The starting design was a 63-residue minibinder against a PPPDE domain-containing protein from Aspergillus.

Target sequence: MSHRLFILVYRGDPLDYSEYRHTALYVQFASQTRTILHILGTQGLYRYVEYPGADPMELGDLVRAVPVTDLSVSVEEEAIRETVARTPVRNGYLDLEWNCQHWVGDALARLVDKSWVTEAERADAIDKMTDACLEARDDQLLAAQ

Starting binder sequence: SLKKIAEELIRLLIFLYFILGPASAPFVRRAIYEVNIFSNIYGDDDDDDETPEEYRRRMRGER

Structure prediction before any mutation:
Amino acid sequence: MSHRLFILVYRGDPLDYSEYRHTALYVQFASQTRTILHILGTQGLYRYVEYPGADPMELGDLVRAVPVTDLSVSVEEEAIRETVARTPVRNGYLDLEWNCQHWVGDALARLVDKSWVTEAERADAIDKMTDACLEARDDQLLAAQ
Amino acid sequence: SLKKIAEELIRLLIFLYFILGPASAPFVRRAIYEVNIFSNIYGDDDDDDETPEEYRRRMRGER
């Protein structure tokens, strides 16, 4: 058994543009428990929130669950949760372009620092997350037809 | 540009929603839709769209 790590991507609301798509980390622990870890709010007002036991399909309009990697069962659940939870939240007036998508990348970088995720796995997951966000451009183009 | 002004206004409206609370949500959502429609009708797109690769690099932290 291992801990299974995903990035969740949700459609934006009220506007479904790439920048407004919400992203979160999702872990299915080896113990069969699960959690969603993310920031909520908007520029200047972000807060870290964890939803233990949450069903990704009920949090919003889920576009994709991007597999990142599996973590060894030897890594404690609380270590994973604490490492992610300590990811800095940037609410400065110079951080207006920073959002939940950046936070996911920052959180994964911390997991890379622990050697629980490789940088190659992080980069690949971010590319797939970004592609899921960019699908909003294609969806908007099709809606305009 | 008008498009950039609209984007800043939408950010401000979202910020106001979080300050004013959930009772403001219908009014804020409507205002966001109207700003977006106005921007699409009257705004010139002088903002170069980020290419997919530029977006990926930014999200990976590569600048």

All three binder helices met the target. Helix 1 laid hydrophobic side chains on target loop residues L15, Y20, T42 and L45, while helix 2 ran along the loop from D13 to Y17. Helix 3 rested on a helical target surface comprising Q101, H102 and R122 to L134, where binder R56 and R60 formed salt bridges with target D131 and D127, respectively. All structures and outcomes described here were predicted by computation, not measured.

## Mutant 1: I10L+R29Q

In the starting design, the first reference, I10 of helix 1 packed against target L15 and Y20, and R29 of helix 2 paired with target D13 and touched P14. Carrying I10L+R29Q, the binder was predicted to attach about as firmly, so the reference stood. The pose shifted, bringing L10 to target L96 and Q29 to target T42. The new contacts apparently offset those lost.

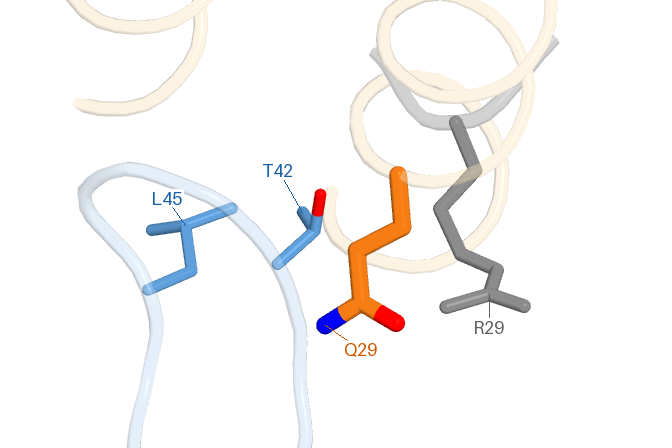
R29Q near target T42 and L45, with the old binder laid onto the new pose (old side chain gray, new one orange, target residues blue). These views use one predicted model apiece and draw its polar contacts as dashes; the text follows the consensus of the predictions, so the two can differ.

## Mutant 2: R29A+S39R

Both mutations lay in helix 2, where R29 paired with target D13 and S39 had no steady partner. R29A+S39R was predicted to favor binding and became the reference. In a shifted pose, A29 grazed target T42, R39 formed a salt bridge with target E97, and helix 1 reached target Q43 and L96. Relocating the positive charge may have suited this pose, although neither mutation was tested alone.

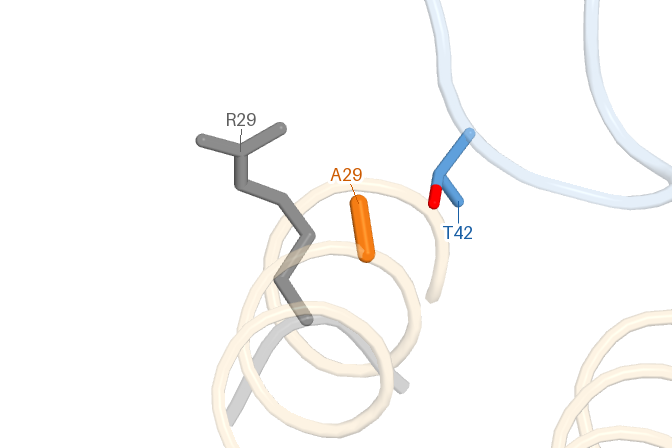
R29A near target T42, with the old binder laid onto the new pose.

## Mutant 3: Y55R

Y55 in helix 3 hydrogen-bonded to target Q101 and the S18 backbone, and lay against T130 and L134. The Y55R complex was modelled as tighter than the reference and replaced it. R55 lost the bond to target Q101 but kept the other contacts, adding a further bond to S18 and a salt bridge with E19. A flexible chain that still offered nonpolar packing may have fitted better than the ring.

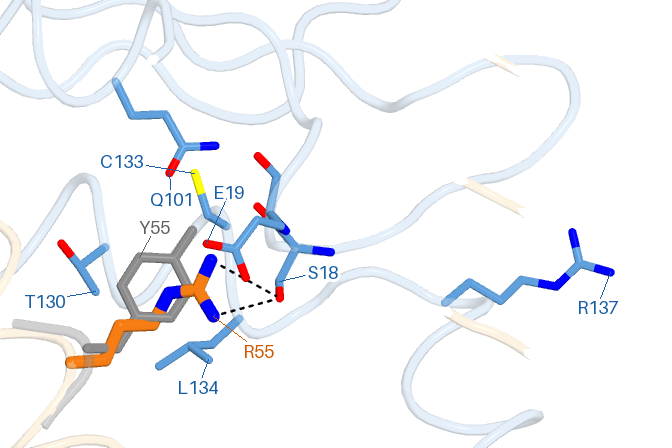
Y55R among target S18, E19, Q101, T130 and L134.

## Mutant 4: N40A

N40 in helix 2 sat against target Y17 and Y20. When N40A was evaluated, the prediction was favorable, and the mutation was carried forward. A40 touched only target Y17. A small methyl group probably suited this aromatic surface better than an amide, which is costly to remove from water without a hydrogen-bond partner.

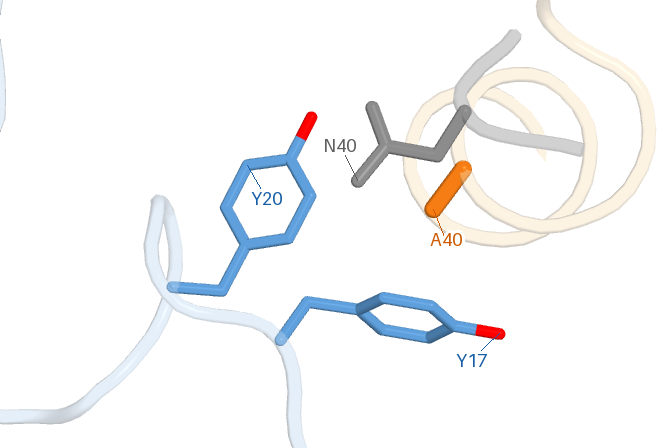
N40A beside target Y17 and Y20.

## Mutant 5: I14V+F18Y

In helix 1, I14 contacted target G44, while F18 had no steady contact. The computed binding outlook for I14V+F18Y was negative, and the pair was dropped. V14 still met target G44, and Y18 only brushed target N91. These contacts did not explain the decline, although the shorter valine may have packed less fully.

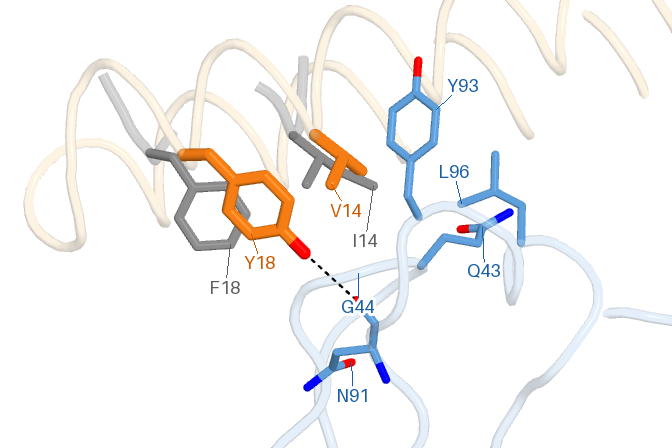
I14V+F18Y with target Q43, G44, N91, Y93 and L96.

## Mutant 6: N36V

N36 in helix 2 leaned on target Y20 and hydrogen-bonded to Q43. With N36V, the binder was expected to attach far less firmly, so asparagine stayed. V36 still touched target Y20 but could not bond to Q43. Binder I10 also lost target Q43, and binder I37 lost target L15. Despite gains elsewhere, the amide appeared important for seating both helices.

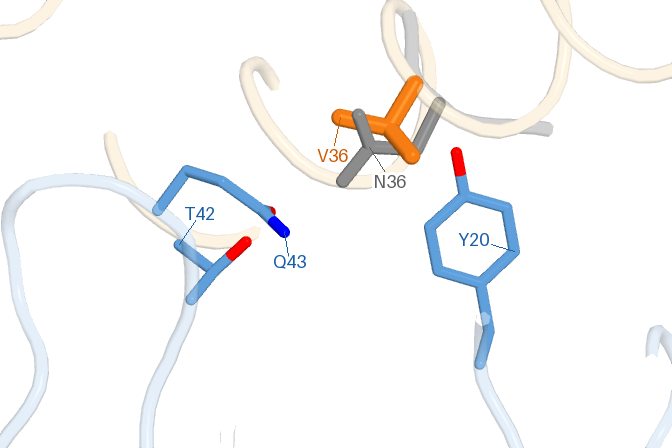
N36V with target Y20, T42 and Q43.

## Mutant 7: R11F

R11 in helix 1 lay along target Y93 and L96 and hydrogen-bonded to the Y93 backbone. R11F was predicted to disfavor binding and was not kept. F11 preserved both packing contacts without the hydrogen bond. A rigid, neutral ring was presumably a poor substitute for a flexible, charged chain at this loop.

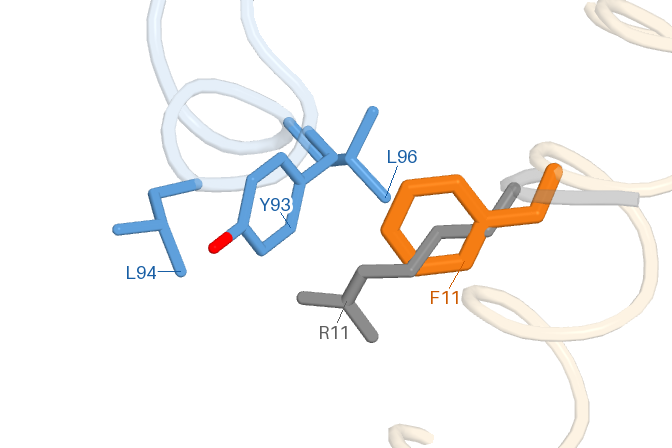
R11F beside target Y93, L94 and L96.

## Mutant 8: F18Y

F18, which lacked a steady target partner, was next mutated alone. The F18Y complex was computed to be about as tight as the reference, which was retained. Y18 again only skimmed target N91, so its hydroxyl seemed to add little. This pointed to I14V, alone or in combination, as the liability in mutant 5.

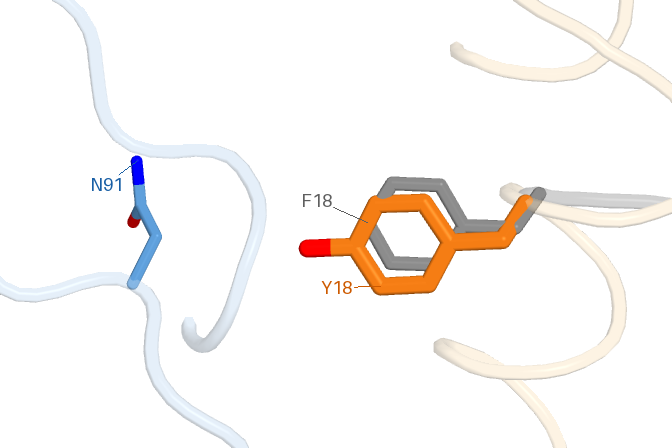
F18Y near target N91.

## Mutant 9: E7R+P52M

E7 in helix 1 touched target L96 and sat near the like-charged E97, while P52 in helix 3 rested on target L134. Evaluation of E7R+P52M gave a neutral prediction, and neither mutation was adopted. Both packing contacts persisted, and R7 formed a salt bridge with target E97. That bridge may have added little because binder R39 already engaged the same acid, or the two mutations may have cancelled.

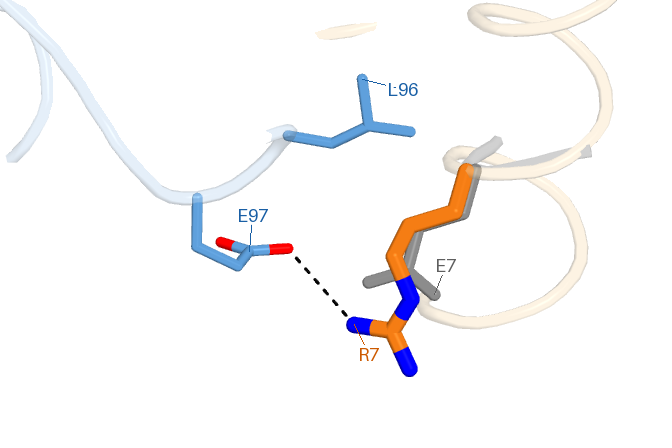
E7R beside target L96 and E97.

## Mutant 10: A29M+I41R

In helix 2, A29 scarcely reached target T42 and L45, and I41 packed against target L15. The predicted binding outlook for A29M+I41R was positive, making it the new reference. M29 settled onto target G41 and T42, whereas R41 made only glancing contact with target L15, Y17 and L142. Methionine plausibly filled space that alanine left open, but the two contributions were not separated.

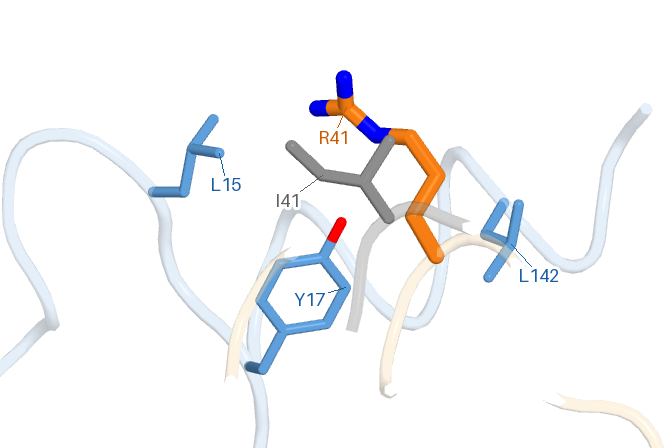
I41R near target L15, Y17 and L142.

## Mutant 11: R11Y

Binder R11 still bonded to the backbone of target Y93 and packed against Y93 and L96. Carrying R11Y, the binder was predicted to attach much less firmly, and the mutation was rejected. Y11 reproduced all these contacts, although binder I10 lost target Q43. Together with R11F, this suggested that arginine's charge or shape mattered beyond the hydrogen bond itself.

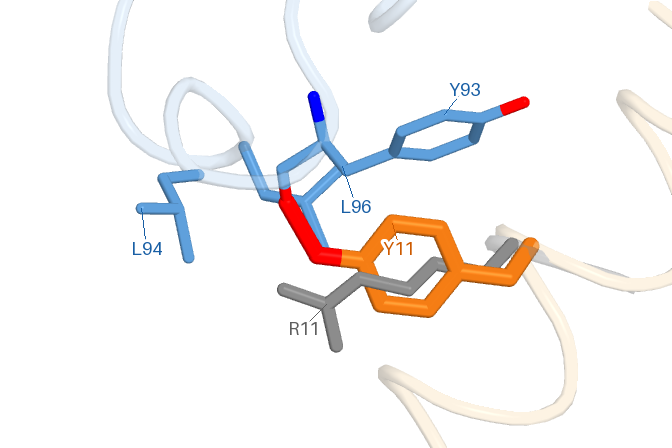
R11Y beside target Y93, L94 and L96.

## Mutant 12: I14H+R55N

In the current reference, I14 touched target L45. R55 hydrogen-bonded to target S18 and packed against S18, T130 and L134, no longer bridging to E19. I14H+R55N was computed to disfavor binding strongly and was discarded. H14 met target G44, Y93 and L96, while N55 retained only target T130. The short, polar asparagine probably gave up useful packing, but histidine may also have disturbed helix 1, where E7 lost target L96.

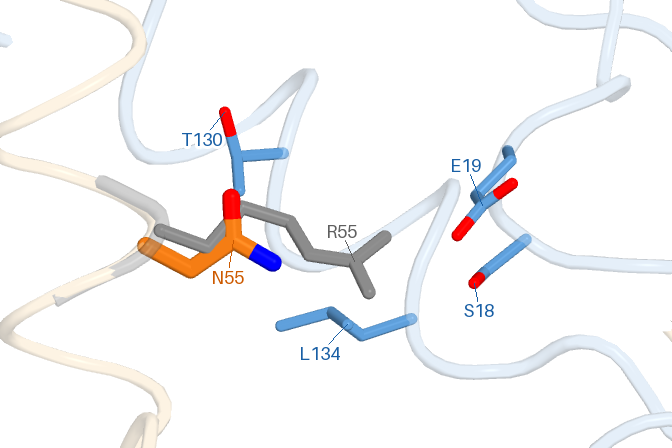
R55N with target S18, E19, T130 and L134.

## Mutant 13: L9I

L9 in helix 1 made no lasting contact with the target. The L9I complex was predicted to be about as tight as the reference, which stayed unchanged. I9 likewise found no partner, as expected for a conservative exchange outside the interface.

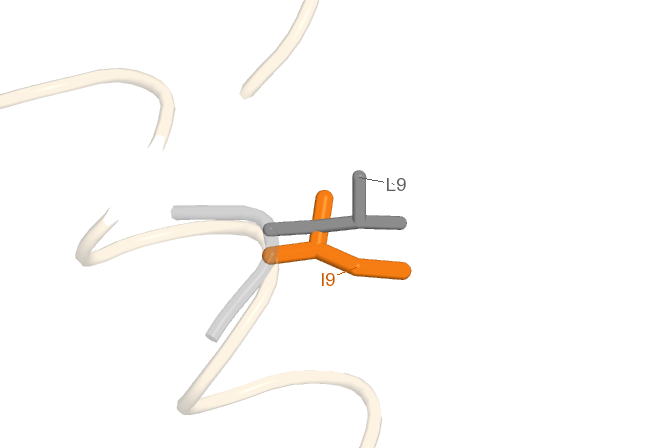
L9I, with no target residue close enough to be drawn.

## Mutant 14: R60V

R60 in helix 3 packed against target A123, I126 and D127, formed a salt bridge with D127, and bonded through its own backbone to target R122. When R60V was evaluated, the prediction was strongly unfavorable, so arginine was kept. V60 touched only target I126 and T130, and neighboring contacts rearranged, with binder P52 leaving target L134. Arginine's reach and charge likely anchored this end of the helix.

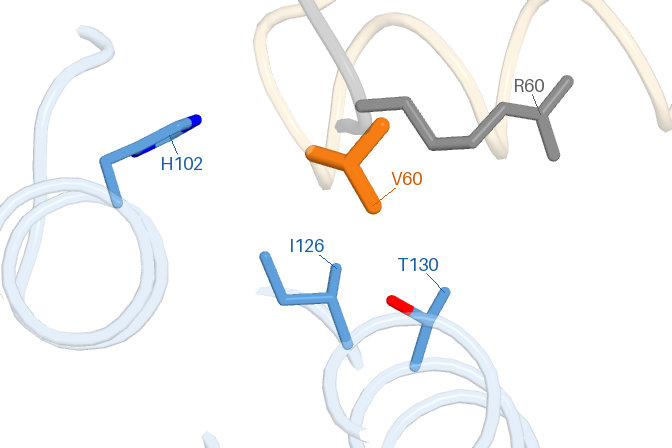
R60V with target H102, I126 and T130, with the old binder laid onto the new pose.

## Mutant 15: R55L

Binder R55, bonded to target S18 and lying across T130 and L134, was now mutated alone. The modelled binding outlook for R55L was neutral, and the reference stood. L55 lost target S18 but kept T130 and L134. Aliphatic packing on those two residues therefore seemed more important than charge or hydrogen bonding, consistent with the tyrosine and asparagine variants.

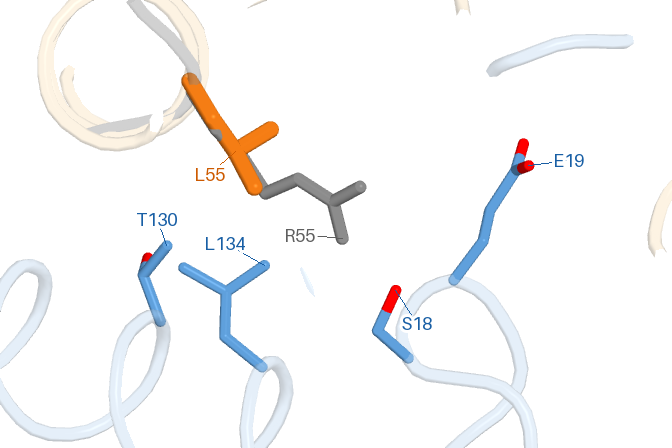
R55L with target S18, E19, T130 and L134.

## Mutant 16: A40G+R56V

A40 in helix 2 touched target Y17, and R56 in helix 3 lay on target D127 and T130 while pairing with D131. With A40G+R56V, the binder was expected to attach far less firmly, and the pair was dropped. The binder could not be placed reliably, so its new contacts were unknown. Glycine may have loosened helix 2, and valine could not form a salt bridge, but neither could be singled out.

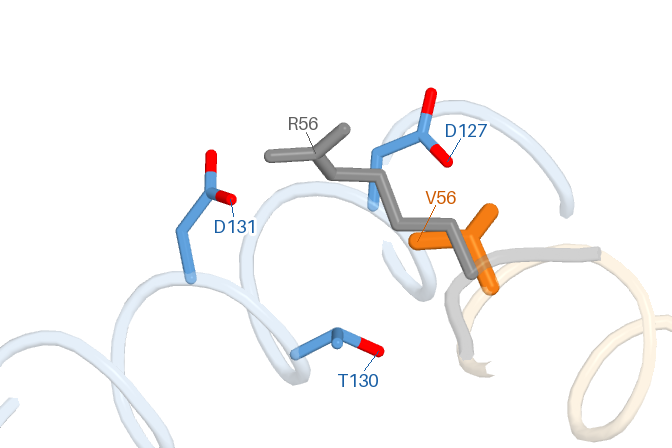
R56V with target D127, T130 and D131.

## Overall best design

Mutant 10 was the best design, differing from the start by R29M+S39R+N40A+I41R+Y55R. Its predicted binding was far better than that of the starting design, and its interface was modelled with confidence.

Final binder sequence: SLKKIAEELIRLLIFLYFILGPASAPFVMRAIYEVNIFRARYGDDDDDDETPEERRRRMRGER

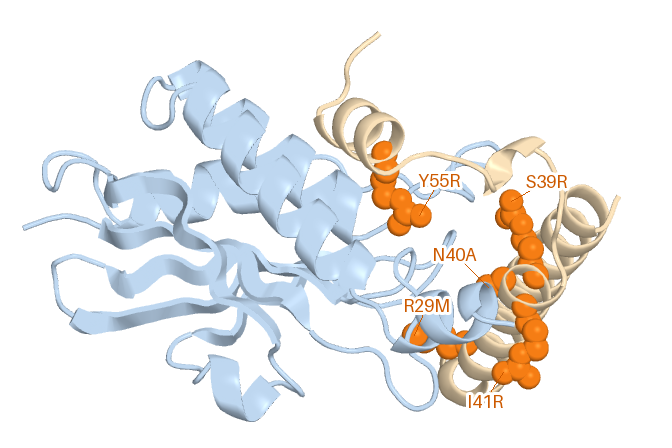
The whole final complex, with the target pale blue, the binder pale orange and side chains that differ from the start as orange spheres.

## What the predictions favored

Against the target's helical surface, the predictions favored arginine at binder position 60 for target D127 and probably at 56 for target D131, although 56 was mutated only in a pair. Binder position 55 did best with an aliphatic stretch reaching target T130 and L134, supplied by either arginine or leucine.

Against the target's loops, they favored binder R11 along target Y93 and L96, binder N36 bonding to target Q43, and a small alanine at binder position 40 against target Y17. Paired mutations also supported binder R39 opposite target E97, binder M29 on target G41 and T42 (introduced with R41), and retention of binder I14.

The binder changes to avoid were aromatic rings at 11, valine at 36 or 60, and the combinations I14V+F18Y, I14H+R55N and A40G+R56V. Conservative exchanges at binder positions 9 and 18 brought no predicted gain, nor did a second arginine for target E97 when introduced with P52M.